# Review of a minibinder against a Streptomycetaceae haemophore haem-binding domain-containing protein

The starting design was a helical minibinder of 74 residues, set against an arginine-rich surface of a haemophore haem-binding domain-containing protein from Streptomycetaceae. All structures and binding effects described here were computed, and none was measured.

Target sequence: MAPRASVRTAVVRRRRRTLLAGLALTAVLTGTTTGTALADSSPAPAPTGDGSTALCKRVPRIEKRIDRALTRLDAGAGTRGSVARLQARVDNAKQAGHDAVATYLQDRLDFRKKLPATLRQRKQDLADVRTWCKDNGITVGKG

Starting binder: GFSPDMTFRELRDFAARNLPPEDLQFFNDTFGDRDTDEASEYAAAFIAAVLSGDEWLIDDAYADGLEFFVRANQ

The predicted pose of the binder on its target:
């Protein structure tokens, strides 16, 4: 993890350099990544609408992404990012007596366990949006 | 070469060329519509984790991405 506010800070360099022979990245990079073109610090104007037409077009794509996320979260311990996989890591840390690690992983597990319910609610909310789009003659996208 | 300091567009292009298909699908699903500094930070960390081959870093990067996805879609 590269926590970063400060994340975009110097500390991040450690992680950036460990991968794929960081020396090569160091040699290639630096000058070309002055993404000054992407530094947009201007405040966004207040919205003048709700974005509903754009949302209607995106609903099927969002629904599919939610479905894949739910499938991953609900999968077994062999699936990266699943609740079951993190549960196994917590159990292993506890069995090993690695208390600080177990606490950290348990905190992550507690948060991950909440994600499926949130995503299911959003999927239901999007189903209601889809119905609203159709009732109002707004195009629903092709996901 | 990959650099965590890449712009989001550069990260997306790098991911498309270099990530295995399953990881790329997750990348696109999770970060693909988010052109923000925060999305770039999570996207870069995800790419770095996948390239590392470290199973624990990869698990954490997937979790971080899912948490970001849920939060960003509020």
């Amino acid at each position: 993890m590269a926590p970063r506010a400060s994340v975009r800070t110097a500390v991040v360099r450690r992680r950036r350099r460990t991968l794929l022979a960081g020396l090569a990245l160091t040699a290639v990079l630096t000058g070309t990544t002055t993404g000054t073109a992407l530094a947009d610090s201007s405040p966004a104007p207040a919205p003048t609408g709700d974005g509903s037409t754009a949302l209607c077009k995106r609903v099927p794509r969002i629904e599919k992404r939610i479905d894949r996320a739910l499938t991953r979260l609900d999968a077994g311990a062999g699936t990266r990012g699943s609740v079951a996989r993190l549960q196994a890591r917590v159990d292993n840390a506890k069995q090993a007596g690695h208390d600080a690690v177990a606490t950290y992983l348990q905190d992550r597990l507690d948060f991950r366990k909440k994600l499926p319910a949130t995503l299911r609610q959003r999927k239901q909310d999007l189903a209601d949006v889809r119905t609203w789009c159709k009732d109002n003659g707004i195009t629903v996208g092709k996901g | 070469g990959f650099s965590p300091d890449m712009t989001f567009r550069e990260l997306r292009d790098f991911a498309a060329r270099n990530l295995p298909p399953e990881d790329l699908q997750f990348f696109n699903d999770t970060f693909g519509d988010r052109d923000t500094d925060e999305a770039s930070e999570y996207a870069a960390a995800f790419i770095a984790a996948v390239l590392s081959g470290d199973e624990w870093l990869i698990d954490d990067a997937y979790a971080d991405g899912l948490e970001f996805f849920v939060r960003a879609n509020q």

Binder helices 2 and 4 made most of the interface. On helix 2 and the following loop, Glu22, Asp23, Asp29 and Asp33 formed salt bridges with target arginines, while Phe26 lay against target Arg72. Helix 4 paired its acidic residues with target Arg85, Arg89 and Arg108 and rested Tyr62 on target Arg72 and Arg80. Near its end, Leu66, Phe69 and Val70 met a nonpolar patch that included target Ile66, Leu73, Leu115 and Leu119.

## Glu67Phe

The predicted grip of the Glu67Phe design neither tightened nor loosened appreciably, and the starting design remained the current lead. This helix 4 position kept its contact with target Phe111 but lost its salt bridge to Arg108. In the shifted pose, binder Asp59 reached target Gly81 and Arg112, which may have compensated.

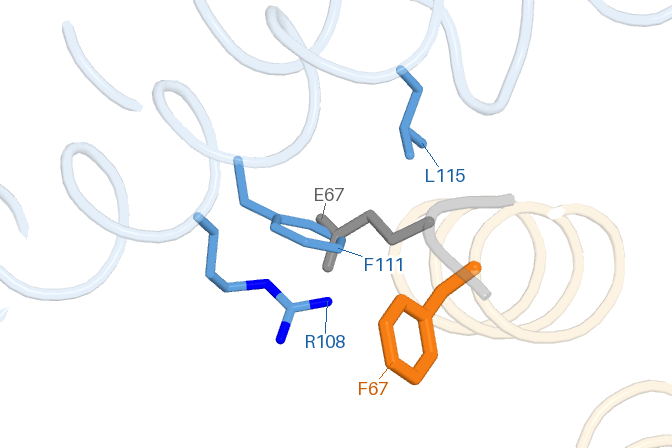
Glu67Phe, with the old side chain in gray, the new one in orange, and target Arg108, Phe111 and Leu115 in blue. Only one of the repeated predictions is pictured each time, with dashes for its possible hydrogen bonds; the text counts only contacts that most of the models share.

## Ile58Met/Tyr62Arg

Against the current lead, Ile58Met/Tyr62Arg lost on predicted affinity. Both original helix 4 residues had leaned on target Arg80, and the new design could not be placed reliably. An arginine facing target Arg72 and Arg80 was plausibly repelled, though the methionine may also have contributed.

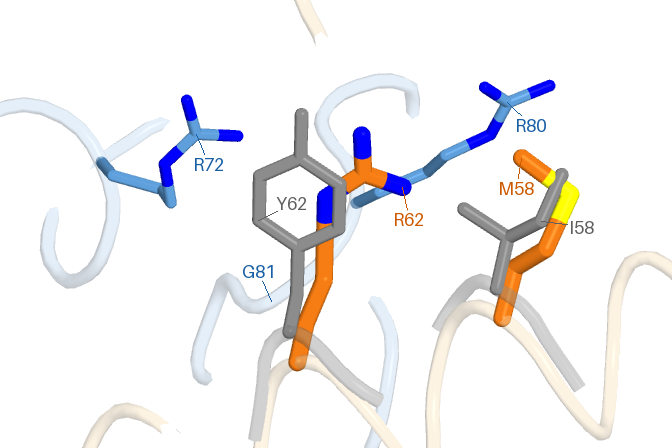
Tyr62Arg and Ile58Met with target Arg72, Arg80 and Gly81.

## Glu22Asp/Asp54Pro/Asn73Trp

The binder bearing Glu22Asp/Asp54Pro/Asn73Trp was predicted to stick far better than the current lead, and replaced it. In the binder's tail, Asn73 had only grazed target Arg122, whereas Trp73 lay against target Ile62 and Leu126. Asp22 lost the salt bridge to target Arg72, loop position 54 still made no lasting contact, and binder Trp56 eased off target Arg89. Covering nonpolar surface with the large indole ring was a likely source of the gain, but no substitution was tested alone.

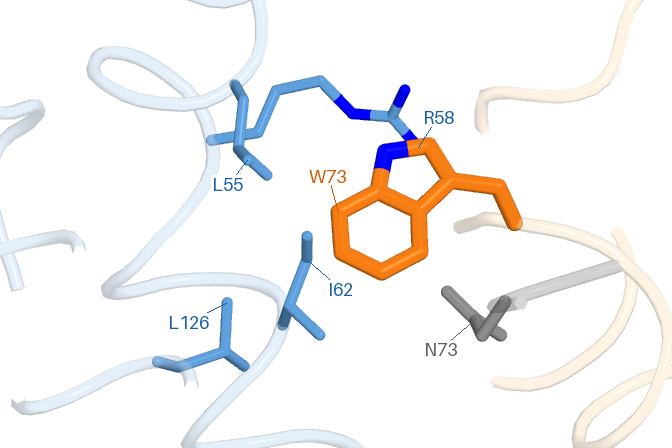
Asn73Trp with target Leu55, Arg58, Ile62 and Leu126, the old binder superimposed on the new pose.

## Tyr42Val

In a word, the prediction for Tyr42Val was neutral, and the substitution was not kept. Although the pose moved, neither side chain at this helix 3 position engaged the target steadily.

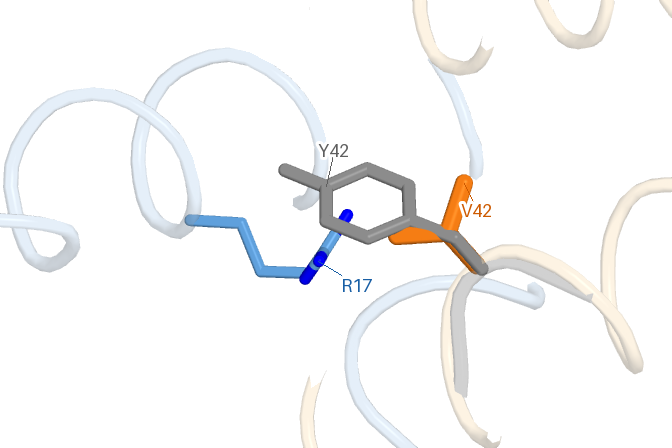
Tyr42Val with target Arg17, the old binder superimposed on the new pose.

## Asn28Phe/Asp29Leu/Asp59Glu

In modelled binding, Asn28Phe/Asp29Leu/Asp59Glu was impaired. On helix 2, position 28 still only brushed target Arg65, while Leu29 touched target Arg65 and Ala69 but gave up the salt bridge to Arg68. Glu59 preserved the bridge from helix 4 to target Arg85. Losing the charge at position 29 may have mattered, as may the reduced nonpolar packing of binder Phe69 and Val70.

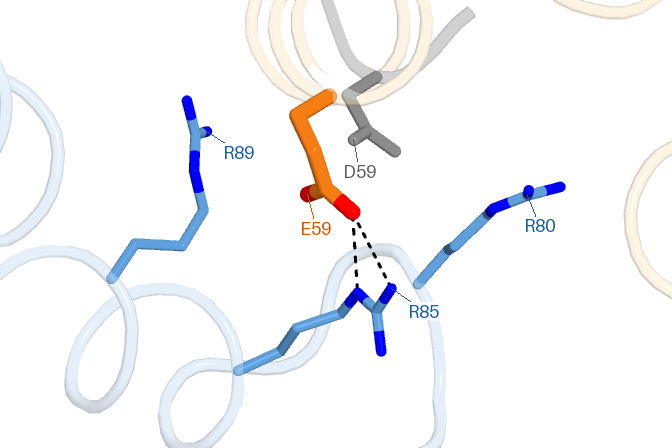
Asp59Glu with target Arg80, Arg85 and Arg89.

## Phe46Gln/Asp59Leu/Phe69Tyr

Compared with the current lead, Phe46Gln/Asp59Leu/Phe69Tyr showed a large loss of predicted affinity. No dependable pose emerged. The substitutions removed the charge paired with target Arg85 and added a hydroxyl to the ring beside target Ile66 and Leu119. Binder Phe46, on helix 3, had made no steady target contact but may have supported the fold. Any of these changes could have been responsible.

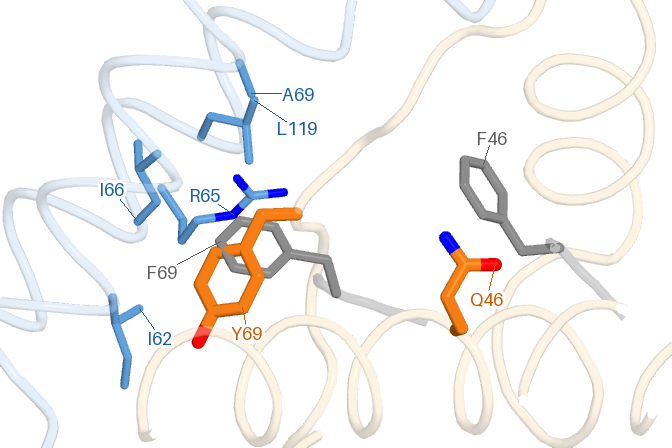
Phe69Tyr and Phe46Gln with target Ile62, Arg65, Ile66, Ala69 and Leu119.

## Val70Glu

The computed grip of the Val70Glu design stayed about the same, so the current lead stood. Near the end of helix 4, Glu70 gained a salt bridge to target Arg122 and traded contact with target Leu119 for Phe111. Binder Leu66 gained packing, but Phe69 left target Arg65 and Ile66, so gains and losses may have cancelled.

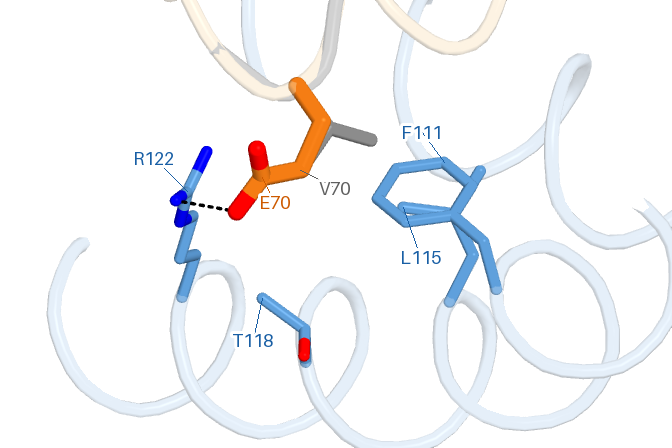
Val70Glu with target Phe111, Leu115, Thr118 and Arg122, the old binder superimposed on the new pose.

## Tyr62Glu

Against the current lead, Tyr62Glu lost heavily on predicted affinity. The tyrosine had covered target Arg72, Arg80 and Gly81, and without it the binder's placement became uncertain. Arginine can stack against aromatic rings as well as pair with acids, and this site apparently needed the ring's broad surface more than a negative charge.

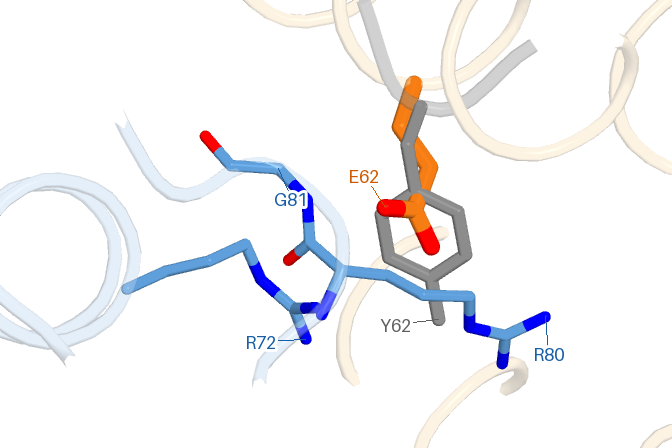
Tyr62Glu with target Arg72, Arg80 and Gly81.

## Ser52Arg

The binder bearing Ser52Arg was expected to stick less well than the current lead. Ser52, on helix 3, had no regular partner on the target, but the arginine came close to target Arg4. Repulsion between like charges was a plausible cause.

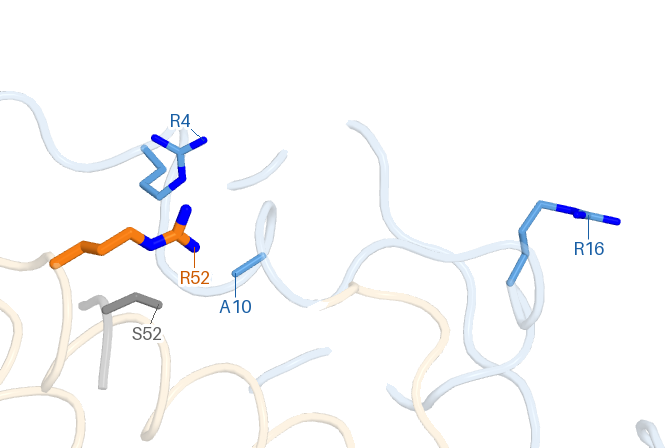
Ser52Arg with target Arg4, Ala10 and Arg16.

## Phe26Gln

Summed up in a word, predicted binding with Phe26Gln was worse. On helix 2, Gln26 still touched target Arg72 and even added a hydrogen bond to it, which suggested that the aromatic face had been worth more. The pose also changed, with binder Asp59 exchanging its salt bridge to target Arg85 for bridges to Arg89 and Arg112.

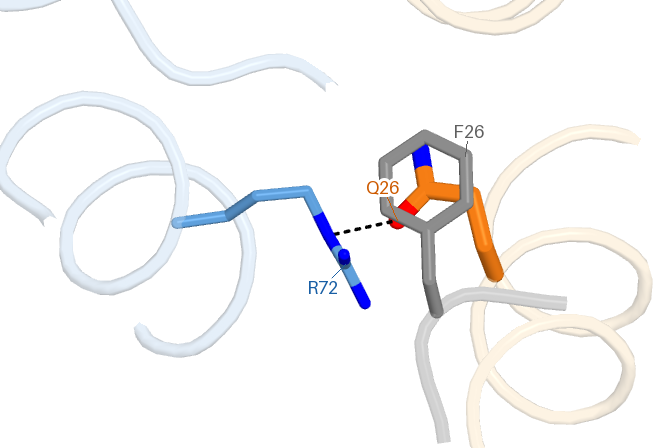
Phe26Gln with target Arg72.

## Tyr42Ser/Trp56Leu/Asp60Glu

In computed binding, Tyr42Ser/Trp56Leu/Asp60Glu was severely impaired. Binder Asp60 had paired with target Arg89, Trp56 had only skimmed that residue, and Tyr42 had made no steady contact. With no reliable new pose, these modest contacts did not explain so large a loss.

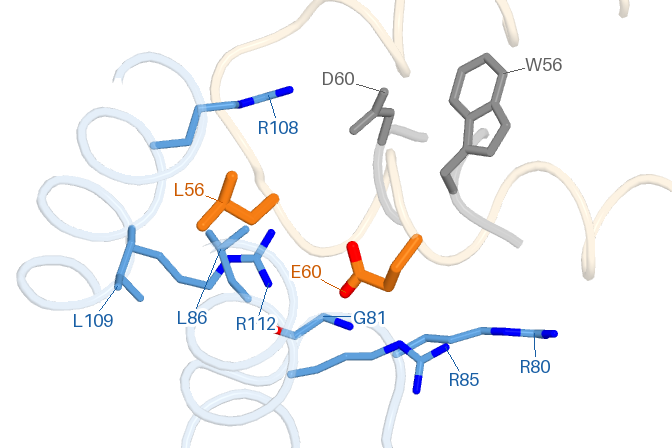
Asp60Glu and Trp56Leu overlaid on the earlier pose, with target residues including Arg80, Arg85, Arg108 and Arg112.

## Glu38Ala/Asp64Thr/Phe69Val

Relative to the current lead, Glu38Ala/Asp64Thr/Phe69Val showed a loss of predicted affinity. The small Val69 lacked the phenylalanine's packing against target Arg65, Ile66 and Leu119, and binder positions 64 and 67 both lost their salt bridges to target Arg108. Either loss along helix 4 could have hurt. Position 38, on helix 3, stayed out of the interface.

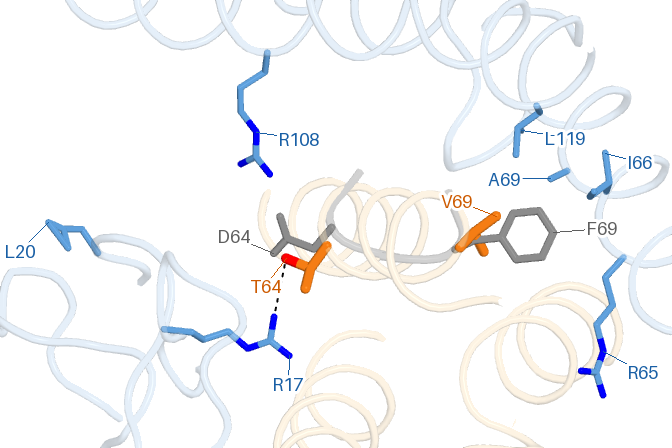
Phe69Val and Asp64Thr with target residues including Arg65, Ile66, Arg108 and Leu119.

## Phe26Tyr/Asp33Pro/Glu41Asp

The modelled grip of Phe26Tyr/Asp33Pro/Glu41Asp loosened sharply, leaving no trustworthy pose. Pro33 removed the loop charge that had paired with target Arg61 and Arg65, and may have distorted the backbone. Its effect could not be separated from the added hydroxyl at position 26 or the shorter acid at position 41, a helix 3 site that had lacked steady target contact.

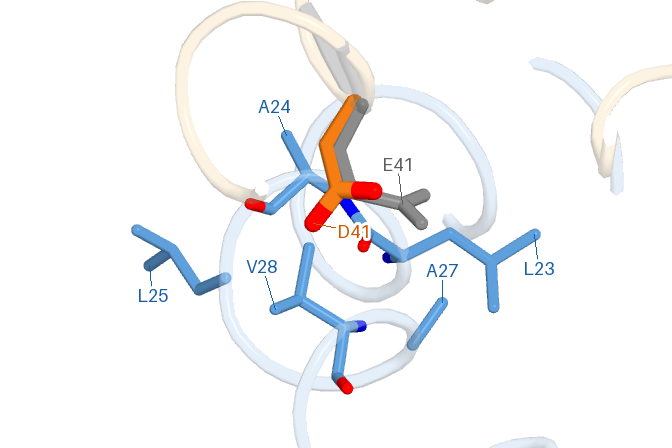
Glu41Asp overlaid on the earlier pose, with target Leu23, Ala24, Leu25, Ala27 and Val28.

## Glu38Arg/Ile58Asp/Trp73Tyr

Against the current lead, Glu38Arg/Ile58Asp/Trp73Tyr lost by a wide margin on predicted affinity. Tyr73 did not maintain the tryptophan's contacts with target Ile62 and Leu126. Asp58 gained a salt bridge to target Arg80, but binder Glu55 and Asp59 lost theirs to target Arg80 and Arg85, respectively. Arg38 made no lasting contact, while binder Arg34 drew near the like-charged target Arg58. The result fitted an anchoring role for Trp73 without proving it.

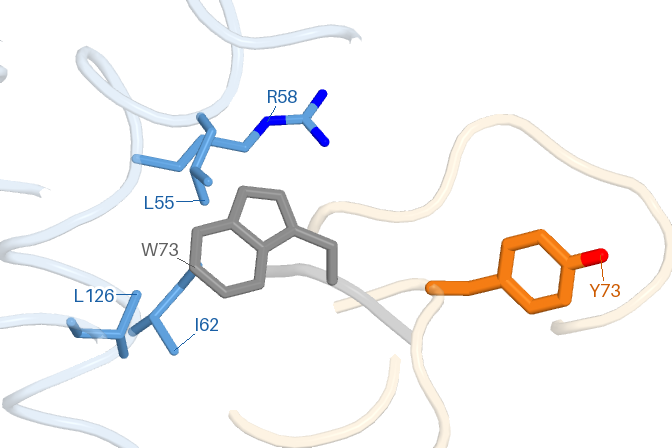
Trp73Tyr with target Leu55, Arg58, Ile62 and Leu126.

## Pro54Ala

The binder bearing Pro54Ala was predicted to stick worse than the current lead. Neither residue touched the target consistently, so contacts offered no explanation. Proline may have stiffened the loop leading into helix 4.

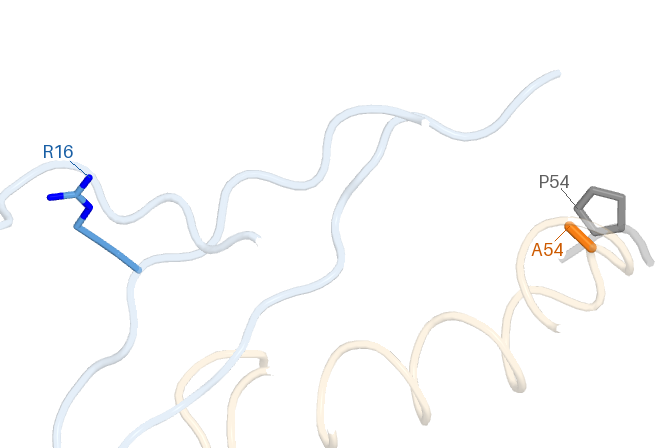
Pro54Ala with target Arg16.

## Val70Asp

In a word, predicted binding with Val70Asp was better, and this design became the current lead. Valine had touched target Leu115 and Leu119, whereas Asp70 lay against target Phe111 and Leu115 and replaced a backbone hydrogen bond to Arg122 with a salt bridge. Glutamate had made a similar bridge, with the same rearrangements elsewhere, yet only tied. Charge alone therefore seemed insufficient, and the shorter, less flexible acid may have fitted better.

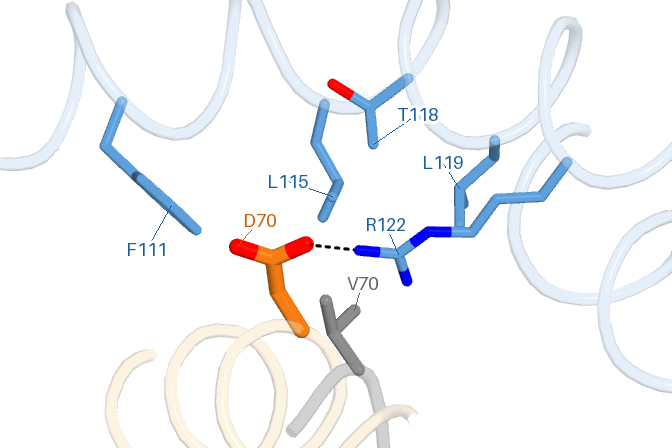
Val70Asp with target Phe111, Leu115, Thr118, Leu119 and Arg122.

## Asp60Gln/Ala63Asp

In modelled binding, Asp60Gln/Ala63Asp was improved, and both substitutions entered the current lead. Gln60 surrendered the salt bridge to target Arg89, but Asp63 paired with target Arg89, Arg108 and Arg112 from a position where alanine had scarcely made contact. Moving the charge one turn along helix 4 probably centred it within this arginine cluster, outweighing the bridge lost between binder Asp23 and target Arg80.

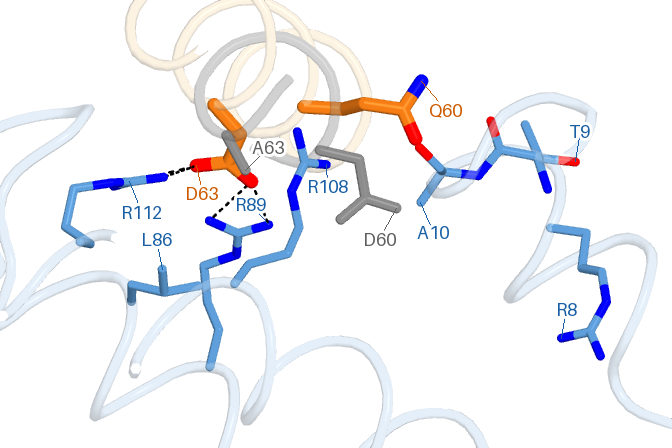
Ala63Asp and Asp60Gln with target residues including Leu86, Arg89, Arg108 and Arg112.

## Gln25Lys/Asp29His/Trp56Val

Compared with the current lead, Gln25Lys/Asp29His/Trp56Val showed a steep loss of computed affinity. Lys25 lost contact with target Arg68, and His29 offered that arginine a hydrogen bond in place of a salt bridge. Position 56 remained disengaged. Making helix 2 less negative may have driven the shift in pose, in which binder Trp73 left target Arg122 and Leu126.

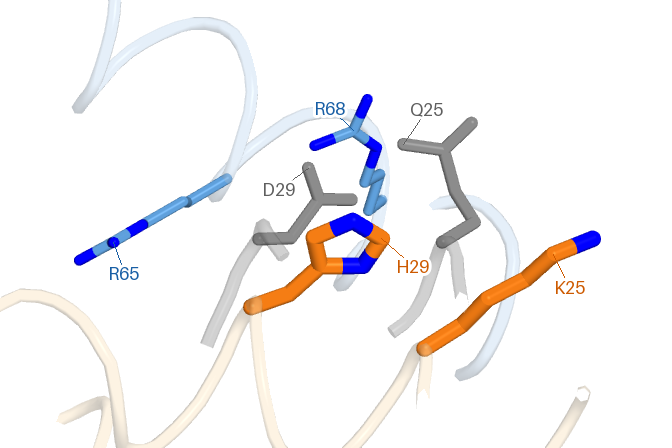
Asp29His and Gln25Lys with target Arg65 and Arg68.

## Tyr62Glu/Phe69Gln

The predicted grip of Tyr62Glu/Phe69Gln loosened greatly, and no convincing pose was found. Helix 4 lost the rings that had rested on target Arg80 and on target Arg65 and Leu119. Tyr62Glu alone had been very damaging in an earlier design, so the added cost of Phe69Gln remained unknown.

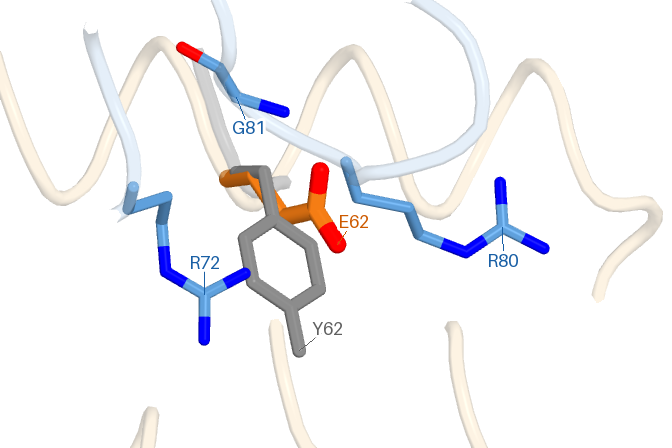
Tyr62Glu overlaid on the earlier pose, with target Arg72, Arg80 and Gly81.

## The final design and what the target favors

The best design carried Glu22Asp/Asp54Pro/Asp60Gln/Ala63Asp/Val70Asp/Asn73Trp. It was predicted to bind far better than the starting design, and its interface was modelled with confidence.

Final binder: GFSPDMTFRELRDFAARNLPPDDLQFFNDTFGDRDTDEASEYAAAFIAAVLSGPEWLIDQAYDDGLEFFDRAWQ

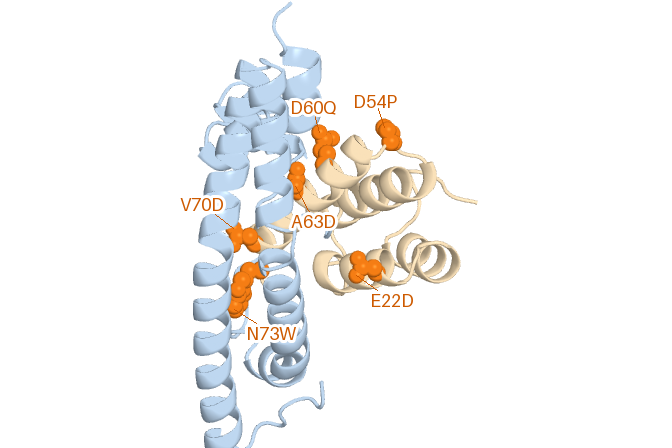
The final complex, with the target in pale blue, the binder in pale orange and the side chains that differ from the start as orange spheres.

The predictions favored well-placed acids facing the target's arginines: binder Asp63 among target Arg89, Arg108 and Arg112, and aspartate rather than glutamate at position 70, beside target Arg122. Binder Asp29, Asp33, Asp59 and Asp64 supplied further salt bridges. Designs that removed them fared worse, though always with other substitutions present.

The predictions also favored aromatic packing. Single substitutions supported keeping binder Phe26 against target Arg72 and binder Tyr62 against target Arg80. Combined substitutions pointed to large rings at binder Phe69 and Trp73, near target Leu119 and Leu126. In the loop before helix 4, proline was preferred to alanine at position 54.

On this computed evidence, the changes to avoid were adding positive charge near the target's arginines and replacing interface rings with small or polar side chains, even where a new hydrogen bond or salt bridge looked available.